# An antibody Fv against the KH-like domain of Der

The binder covers a largely helical surface and its neighboring loops, where aromatic and aliphatic side chains lie beside charged ones. This surface belongs to the KH-like domain of the GTPase Der from Wolinella succinogenes. Every structure and binding outcome here is computed rather than measured.

Target sequence: RRIPTSILNKTIMEASARHPLPSDHGKIVRIYYATQYGVCPPQISLVMNRPNSLHFSYKRYVVNFLRDRFDFEGSPILIRARKRG

Starting design: VH: EVQLVESGAEVKKPGSSVKVSCKASGDNSNIYKFSWVRQAPGQGLEWMGGILPIFGRANYAQKFQGRVTITADESTSTAYMELSSLRSEDTAVYYCARRVPADVSPFGFRRTGDVWGQGTTVTVSS VL: QSALTQPASVSGSLGQSVTISCTGSSSDVGGLEYVSWYQQHPGKAPNLMIYDTNRASGVSNRFSGSKSGNTASLTISGLQAEDEADYYCSSYGRGRVWVFGGGTKLTVL

Co-folded model of the target and the binder:
């Protein structure tokens, strides 16, 4: 199952707006956009300014948010962070 | 504050089809799954299938695969269930139900459940 | 077998407590996901009582839910005549399938 890109991004931005990423040594950690690079299971790439600052607890939050919205209960969801140039 | 209102009772002959509607009213997002659950007289609850309107695809319980079609009209917040090749065993009350968004945070999550329609009685008799 | 197993009936006296169990099959499916409990009086739609382990809005604190391993439990304390009804557990998870238990008839003596 592939999530339409516009809906995926709206959902990721909603998740980050509800609970912003913690700052990293005083620096803002942002998600710029998201893409789905795989299916079965859903594989999501988060393009960020500071990908190494995506902590496990926040990754879990994003996974749970996606599961609730897109009915992926009981499915693994793979989240990776990528840097934007 | 979300209410699900189903279409009226139906009496059908064997071999025909029935289409039941379920309209969501109230201020609510239509991005969550609608499900159809039936209950034959004196029997338990039986899930038939559901649809997540943004994907436009339904999934079905194996027992009903091939006889049930579930669709949704996002613009009217209405879900539909059509059951074909009706038999007397299909006499039941047909409920729609919709998930309510969970409370999700970085510190945990809390399920919020679902809401149900009033039920649509379908009677199949010759 | 993948159904949720509930006792067919339970009974208790006014003012006492009863517990209704709901067990997932140990041979086919792992632990329960999103277990919910519904109360149904004759002729009426099911009414959500417990979602996961939380009471639904407006539900008396006499109703509580718990889960351990493959078993969820609904406990009703201070039994009242109005509690006499059918009770269903449900689980939602693997494969996006919503599964109901067979139901339990509660009789208040």
């Amino acid at each position: 199952r592939r999530i339409p890109t516009s809906i995926l991004n709206k959902t990721i931005m909603e998740a980050s707006a509800r609970h912003p990423l913690p700052s990293d040594h005083g620096k803002i950690v942002r998600i710029y956009y998201a893409t789905q690079y795989g299916v079965c299971p859903p594989q999501i790439s988060l393009v960020m300014n500071r990908p190494n600052s995506l902590h496990f607890s926040y990754k879990r939050y994003v996974v749970n948010f996606l599961r609730d919205r897109f009915d992926f209960e009981g499915s693994p969801i793979l989240i990776r962070a990528r840097k934007r140039g | 504050e979300v209410q699900l209102v189903e279409s009226g009772a139906e009496v059908k002959k064997p071999g025909s089809s029935v289409k039941v509607s379920c309209k969501a009213s109230g201020d609510n997002s239509n991005i969550y799954k609608f499900s159809w659950v039936r209950q034959a007289p004196g029997q338990g609850l039986e899930w038939m299938g559901g649809i997540l309107p943004i994907f436009g695809r339904a999934n079905y319980a194996q027992k009903f695969q091939g006889r049930v079609t579930i669709t949704a009209d996002e613009s009217t917040s209405t879900a539909y269930m059509e059951l074909s090749s009706l038999r007397s065993e299909d006499t039941a009350v047909y409920y729609c139900a919709r998930r309510v968004p969970a409370d999700v945070s970085p510190f945990g999550f809390r399920r919020t459940g679902d809401v149900w329609g009033q039920g649509t009685t379908v009677t199949v008799s010759s | 077998q993948s159904a949720l197993t509930q006792p067919a009936s339970v009974s208790g006296s006014l003012g006492q407590s009863v517990t209704i169990s709901c067990t997932g099959s140990s041979s086919d499916v792992g632990g329960l996901e999103y277990v919910s409990w519904y109360q149904q009086h004759p002729g009426k739609a099911p009414n959500l009582m417990i979602y996961d382990t939380n009471r639904a809005s407006g539900v008396s604190n006499r109703f509580s839910g718990s889960k351990s391993g493959n078993t969820a439990s609904l406990t009703i304390s201070g039994l009242q005549a109005e509690d006499e009804a059918d009770y269903y557990c449900s689980s939602y998870g693997r494969g996006r399938v919503w599964v109901f238990g067979g139901g339990t008839k509660l009789t208040v003596l």

Numbering runs sequentially along each chain, not by an antibody scheme. Binder residues are marked heavy or light. Each design is compared with the reference, the best so far, which is initially the starting design.

## The acidic patch and its hydrophobic neighbors

If you try heavy D114L, what outcome for binding do you anticipate? Essentially no predicted change. Neither side chain at this CDR-H3 position makes lasting target contact. Elsewhere, heavy R99 trades its salt bridges to target D71 and E73 for a hydrogen bond to target D68's backbone, while heavy P101 and V104 gain packing, perhaps in compensation. The reference stays.

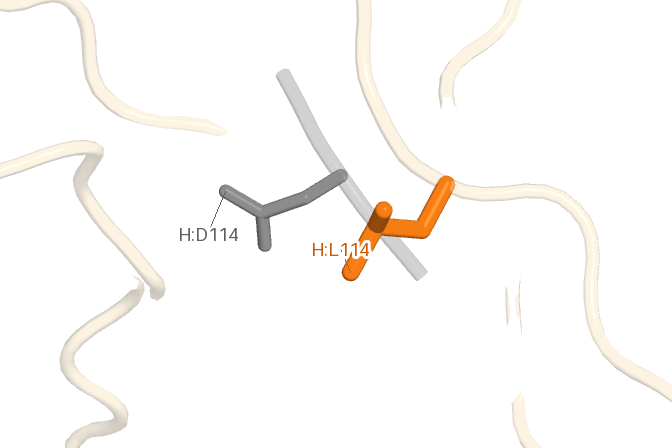
Heavy D114L, with the old side chain gray and the new orange; target residues, blue in other close-ups, are too distant to draw. Here and below, any dashes link polar atoms that lie close in one sampled model; the text goes by what most predictions agree on, which may be fewer bonds.

Can you tell whether heavy F55W damages the interface? Yes, predicted binding suffers. The CDR-H2 phenylalanine rests against target R1, I3 and F70. Tryptophan may be too bulky there, though its placement is uncertain, and it is not kept.

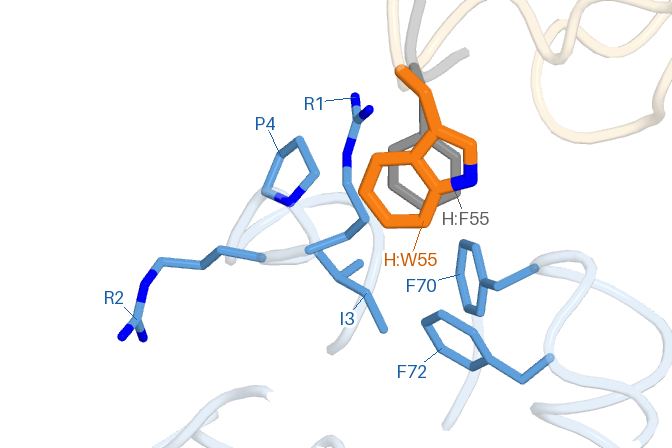
Heavy F55W beside target R1, I3, P4 and F70.

Would heavy L52K + heavy R99Y + light R96G strengthen the grip? No, the predicted grip is far weaker. In the reference, heavy L52 touches target F70, both arginines pair with target D71, and heavy R99 also pairs with target E73. Lost charge pairing and a lysine beside an aromatic ring could each contribute. None is retained.

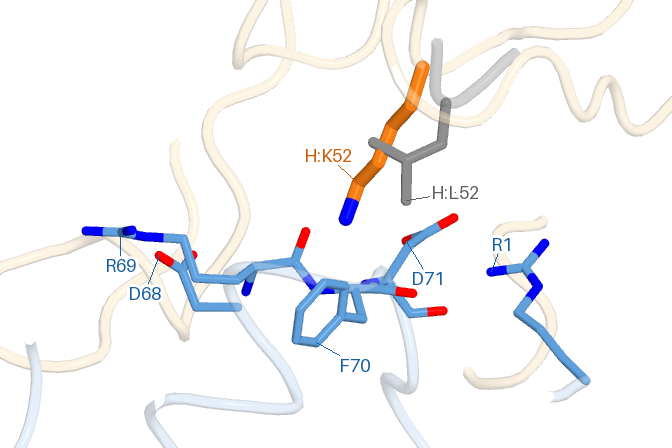
Heavy L52K, laid onto the reference pose, near target R69, F70 and D71.

What do you expect from heavy I54Y + heavy S105D + light Y92S? A large predicted decline, so the reference stands. Heavy I54 lies against target I7 and F70, heavy S105 meets target H19, and light Y92 hydrogen-bonds to target D71. With separate patches altered and no reliable model, the blame cannot be assigned.

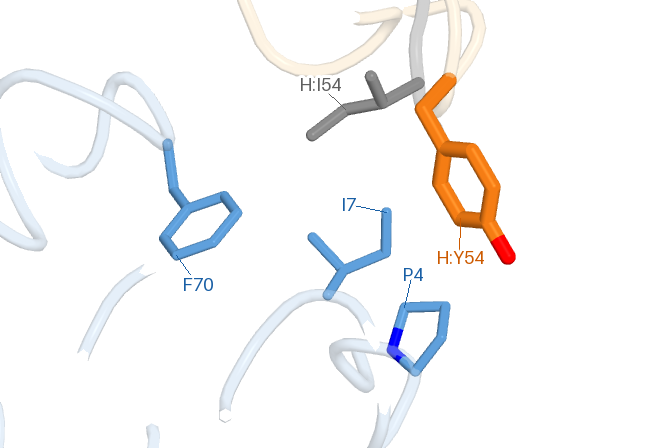
Heavy I54Y beside target P4, I7 and F70.

Does light Y34S harm the interface? No, predicted binding holds. Serine in CDR-L1 keeps the hydrogen bond to target E73 without the ring's packing, suggesting that the ring is dispensable. Heavy R99 also loses its salt bridge to target D71. The reference is unchanged.

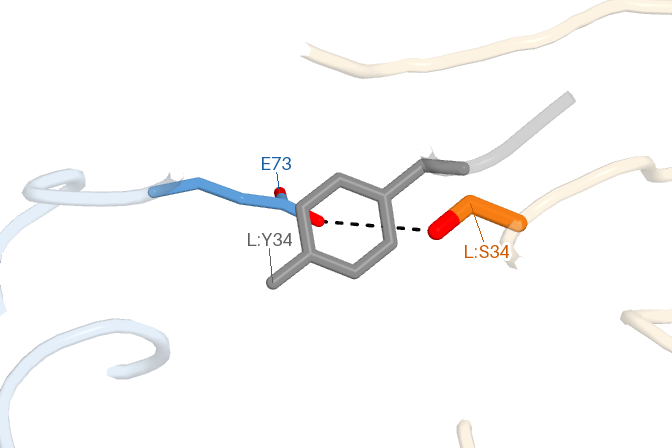
Light Y34S beside target E73.

## The CDR-H3 face and surrounding loops

Would heavy V104W tighten the binder's hold? No, it weakens the modelled hold and is dropped. Valine nestles among Y61, N64 and F65 on a target helix. The variant cannot be placed reliably, but an indole plausibly overfills that space.

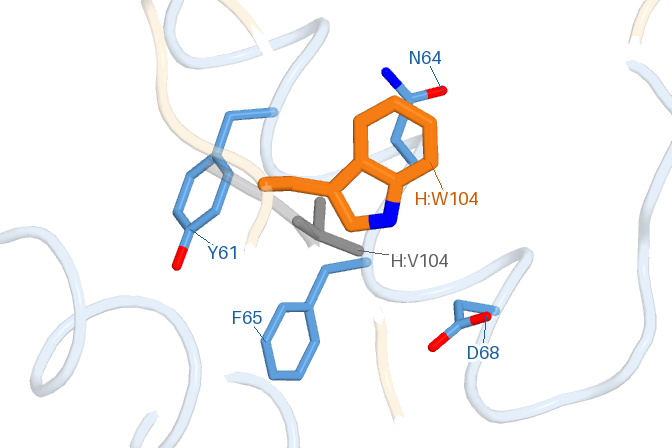
Heavy V104W among target Y61, N64, F65 and D68.

How should binding respond to heavy L52M + heavy P106I? With essentially no computed change. Methionine keeps leucine's contact with target F70 and adds target D71, while isoleucine keeps proline's contact with target Y61 but loses target H19. Heavy I54 also loses target I7. Both substitutions preserve nonpolar character, which may explain the tolerance, but neither is adopted.

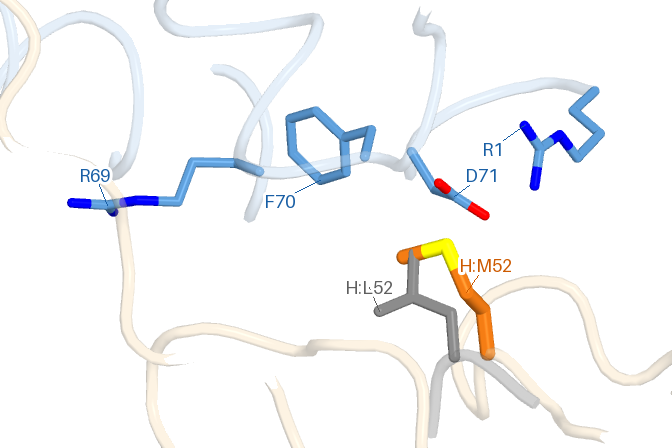
Heavy L52M near target R1, R69, F70 and D71.

Is heavy S105E damaging? Yes, binding is predicted to suffer, and serine stays. It sits against target H19, where a longer, charged side chain may be hard to accommodate. No dependable structure confirms this.

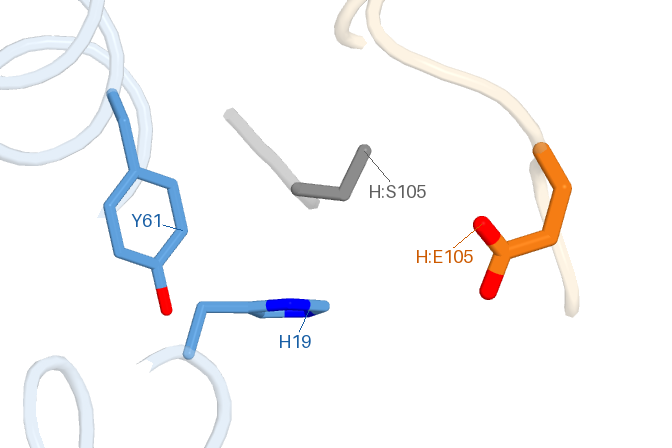
Heavy S105E, overlaid on the reference pose, near target H19 and Y61.

Would heavy K33R + heavy A102Y + heavy P106H improve the grip? No, modelled binding falls sharply, and all are discarded. The lysine pairs with target D71, the alanine's backbone hydrogen-bonds to target D68, and the proline lies against target H19 and Y61. Crowding by tyrosine is one possible cause, but it is not tested alone.

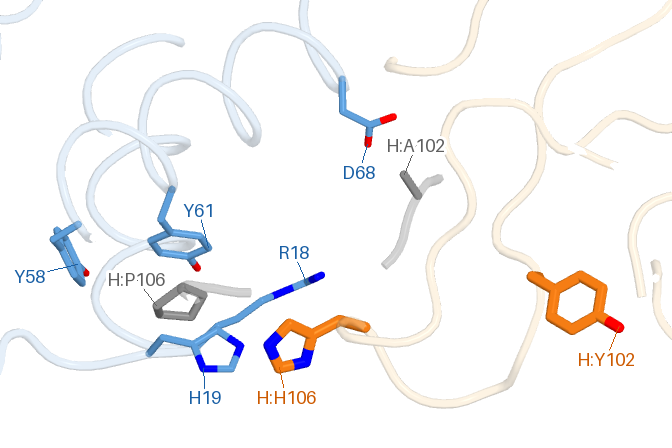
Heavy P106H and heavy A102Y, laid onto the reference pose, near target H19, Y61 and D68.

What would you anticipate from heavy F109S? A steep predicted decline, so it is not kept. The phenylalanine covers target N64. Small, polar serine probably gives up that packing or support for CDR-H3 itself, although the variant's arrangement is unresolved.

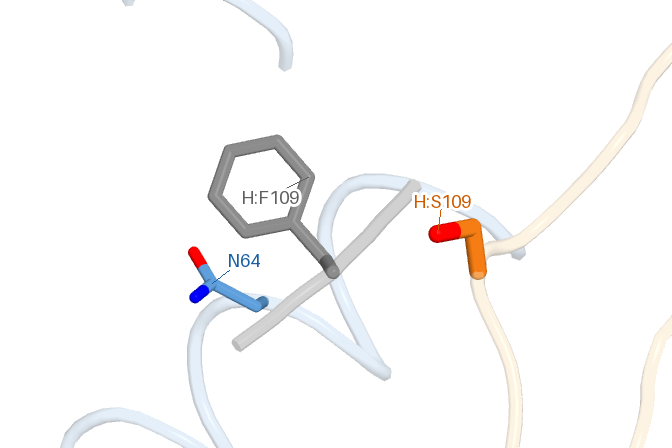
Heavy F109S, overlaid on the reference pose, beside target N64.

Does heavy S105G + light Y92N + light G93R hurt the interface? Yes, predicted binding suffers badly, leaving the reference in place. Heavy S105 touches target H19, light Y92 engages target D71 and E73, and light G93 has no stable partner. Asparagine's shorter reach or altered loop flexibility could be responsible.

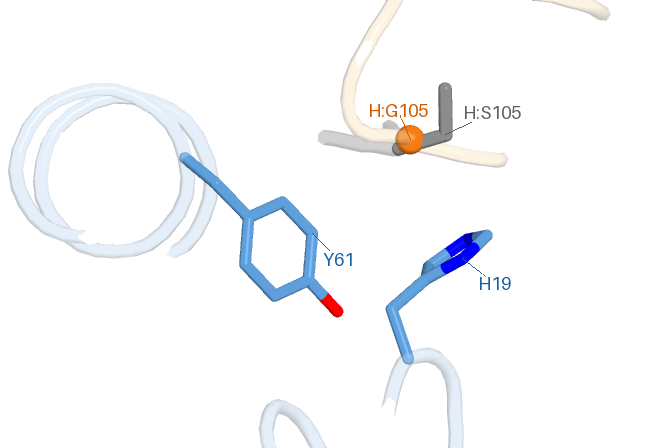
Heavy S105G near target H19 and Y61.

Would heavy I31E + heavy P101R + light R96W strengthen binding? No, predicted binding weakens, and the set is dropped. Heavy I31 leans on target R69, heavy P101 grazes target D68, and light R96 forms a salt bridge with target D71. Tryptophan removes a positive charge near target R1 but also sacrifices that bridge. Its share of the outcome is unknown.

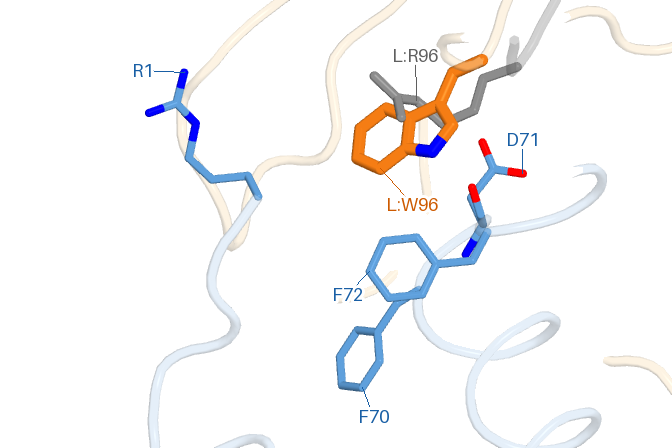
Light R96W near target R1, F70, D71 and F72.

What outcome do you expect for heavy P106L? About the same computed binding. Leucine preserves proline's contacts with target H19 and Y61, reaches target Y58, and adds a backbone hydrogen bond to target R60. Heavy S105 loses target H19, possibly offsetting the gains. Proline stays.

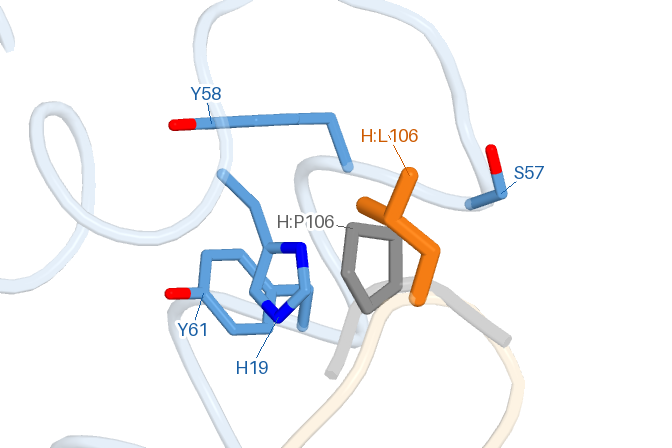
Heavy P106L among target H19, S57, Y58 and Y61.

Can you tell whether heavy R99N + heavy A102Y + light Y92H does damage? Yes, the predicted loss is large, and none is kept. The design removes a charge facing target D71 and E73, adds bulk against target D68, and shortens a hydrogen-bond partner of target D71. Any of these could disturb the fit to the acidic patch.

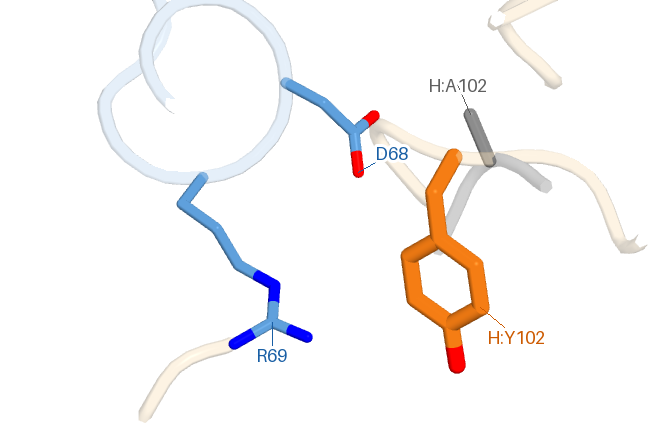
Heavy A102Y, laid onto the reference pose, beside target D68 and R69.

## The target's N-terminus and helix end

Would heavy F55L + heavy S105T + heavy F109V strengthen the grip? Yes, predicted binding strengthens, and this becomes the reference. Leucine only brushes target R1, I3 and P4, where phenylalanine presses against target R1, I3 and F70. Threonine keeps the contact with target H19, and valine that with target N64. Their branched side chains might steady CDR-H3, but the contacts do not explain the gain or single out a substitution.

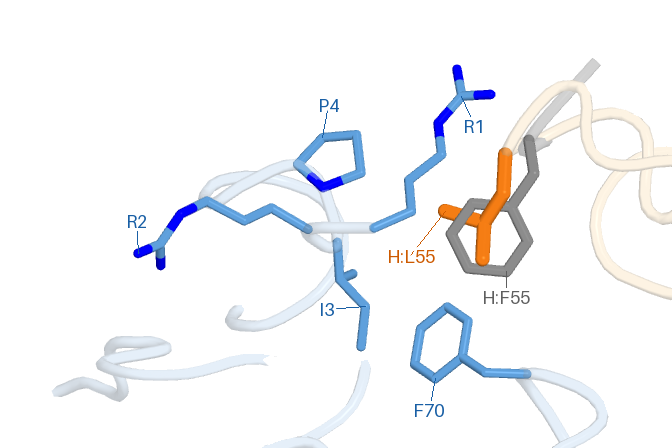
Heavy F55L near target R1, I3, P4 and F70.

If you try heavy L55Q + heavy V109Y + light Y92H, what follows? A large computed decline, so the reference holds. Glutamine brings polarity near target I3, tyrosine adds bulk at target N64, and histidine may fall short of target D71. Every design replacing light Y92 fares far worse, though always with other substitutions.

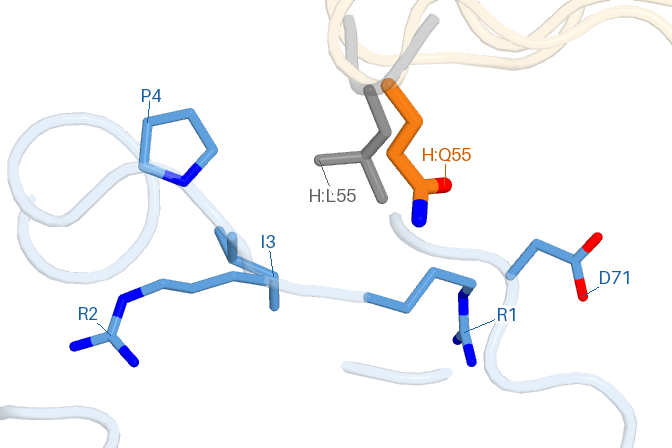
Heavy L55Q near target R1, I3, P4 and D71.

Does heavy Y32V damage the interface? No, predicted binding benefits greatly, and valine joins the reference. The CDR-H1 tyrosine lies against target D68 and R69 and hydrogen-bonds to the latter, whereas valine simply touches target R69. Meanwhile, heavy R99 gains a salt bridge to target D68 and a hydrogen bond to its backbone, and heavy L52 reaches target D71. The smaller side chain may let neighboring loops settle against the target.

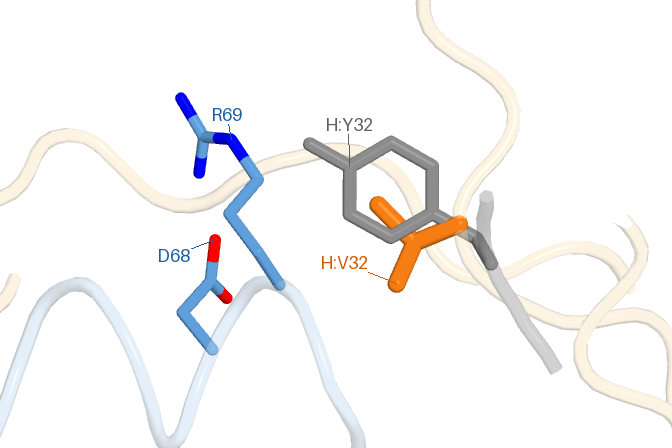
Heavy Y32V beside target D68 and R69.

Would heavy L52V + light E33K tighten the hold? Yes, modelled binding improves, and both are carried forward. Valine keeps leucine's contacts with target F70 and D71. The glutamate skims target G74, while lysine has no steady partner. Heavy R57 now hydrogen-bonds to the backbone of target F70 and D71 and meets target F72. Valine may make room for it, and lysine may suit the nearby acidic surface, but their effects are not separated.

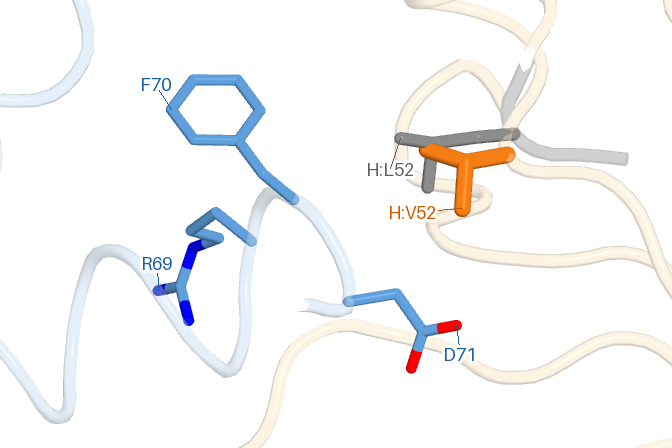
Heavy L52V beside target R69, F70 and D71.

## The whole interface

The best design overall carries heavy Y32V + heavy L52V + heavy F55L + heavy S105T + heavy F109V + light E33K, and is predicted to bind far better than the start.

Final sequence: VH: EVQLVESGAEVKKPGSSVKVSCKASGDNSNIVKFSWVRQAPGQGLEWMGGIVPILGRANYAQKFQGRVTITADESTSTAYMELSSLRSEDTAVYYCARRVPADVTPFGVRRTGDVWGQGTTVTVSS VL: QSALTQPASVSGSLGQSVTISCTGSSSDVGGLKYVSWYQQHPGKAPNLMIYDTNRASGVSNRFSGSKSGNTASLTISGLQAEDEADYYCSSYGRGRVWVFGGGTKLTVL

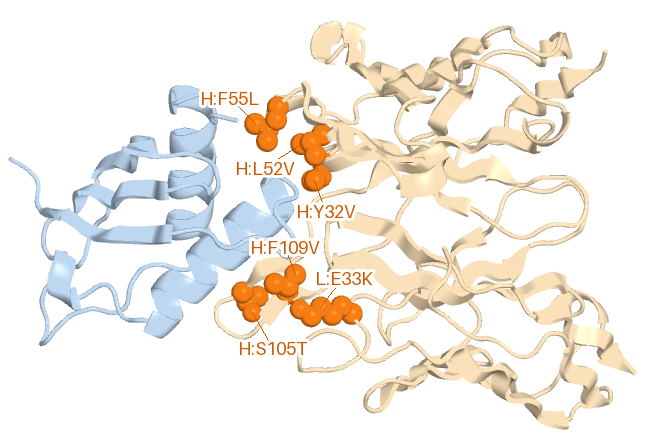
The final complex, with the target pale blue, the binder pale orange and side chains that differ from the start as orange spheres.

The predictions favor surrounding target D71 with positive charges and hydrogen-bond donors: heavy K33 and R57, and light Y92 and R96. Beside them, aliphatic residues at heavy 52, 54 and 55 cover target I3, I7 and F70. Valine at heavy 32, against target R69, is the clearest single gain.

Along the target helix, the models favor a compact CDR-H3: alanine at heavy 102 with its backbone hydrogen bonds, and valines at heavy 104 and 109. Near target H19 and Y61, they accept serine or threonine at heavy 105 and a nonpolar residue at heavy 106.

They disfavor tryptophan at heavy 55 or 104, glutamate at heavy 105 and serine at heavy 109. On the weaker evidence of combined substitutions, they also argue against enlarging heavy 102 or replacing light Y92 or R96.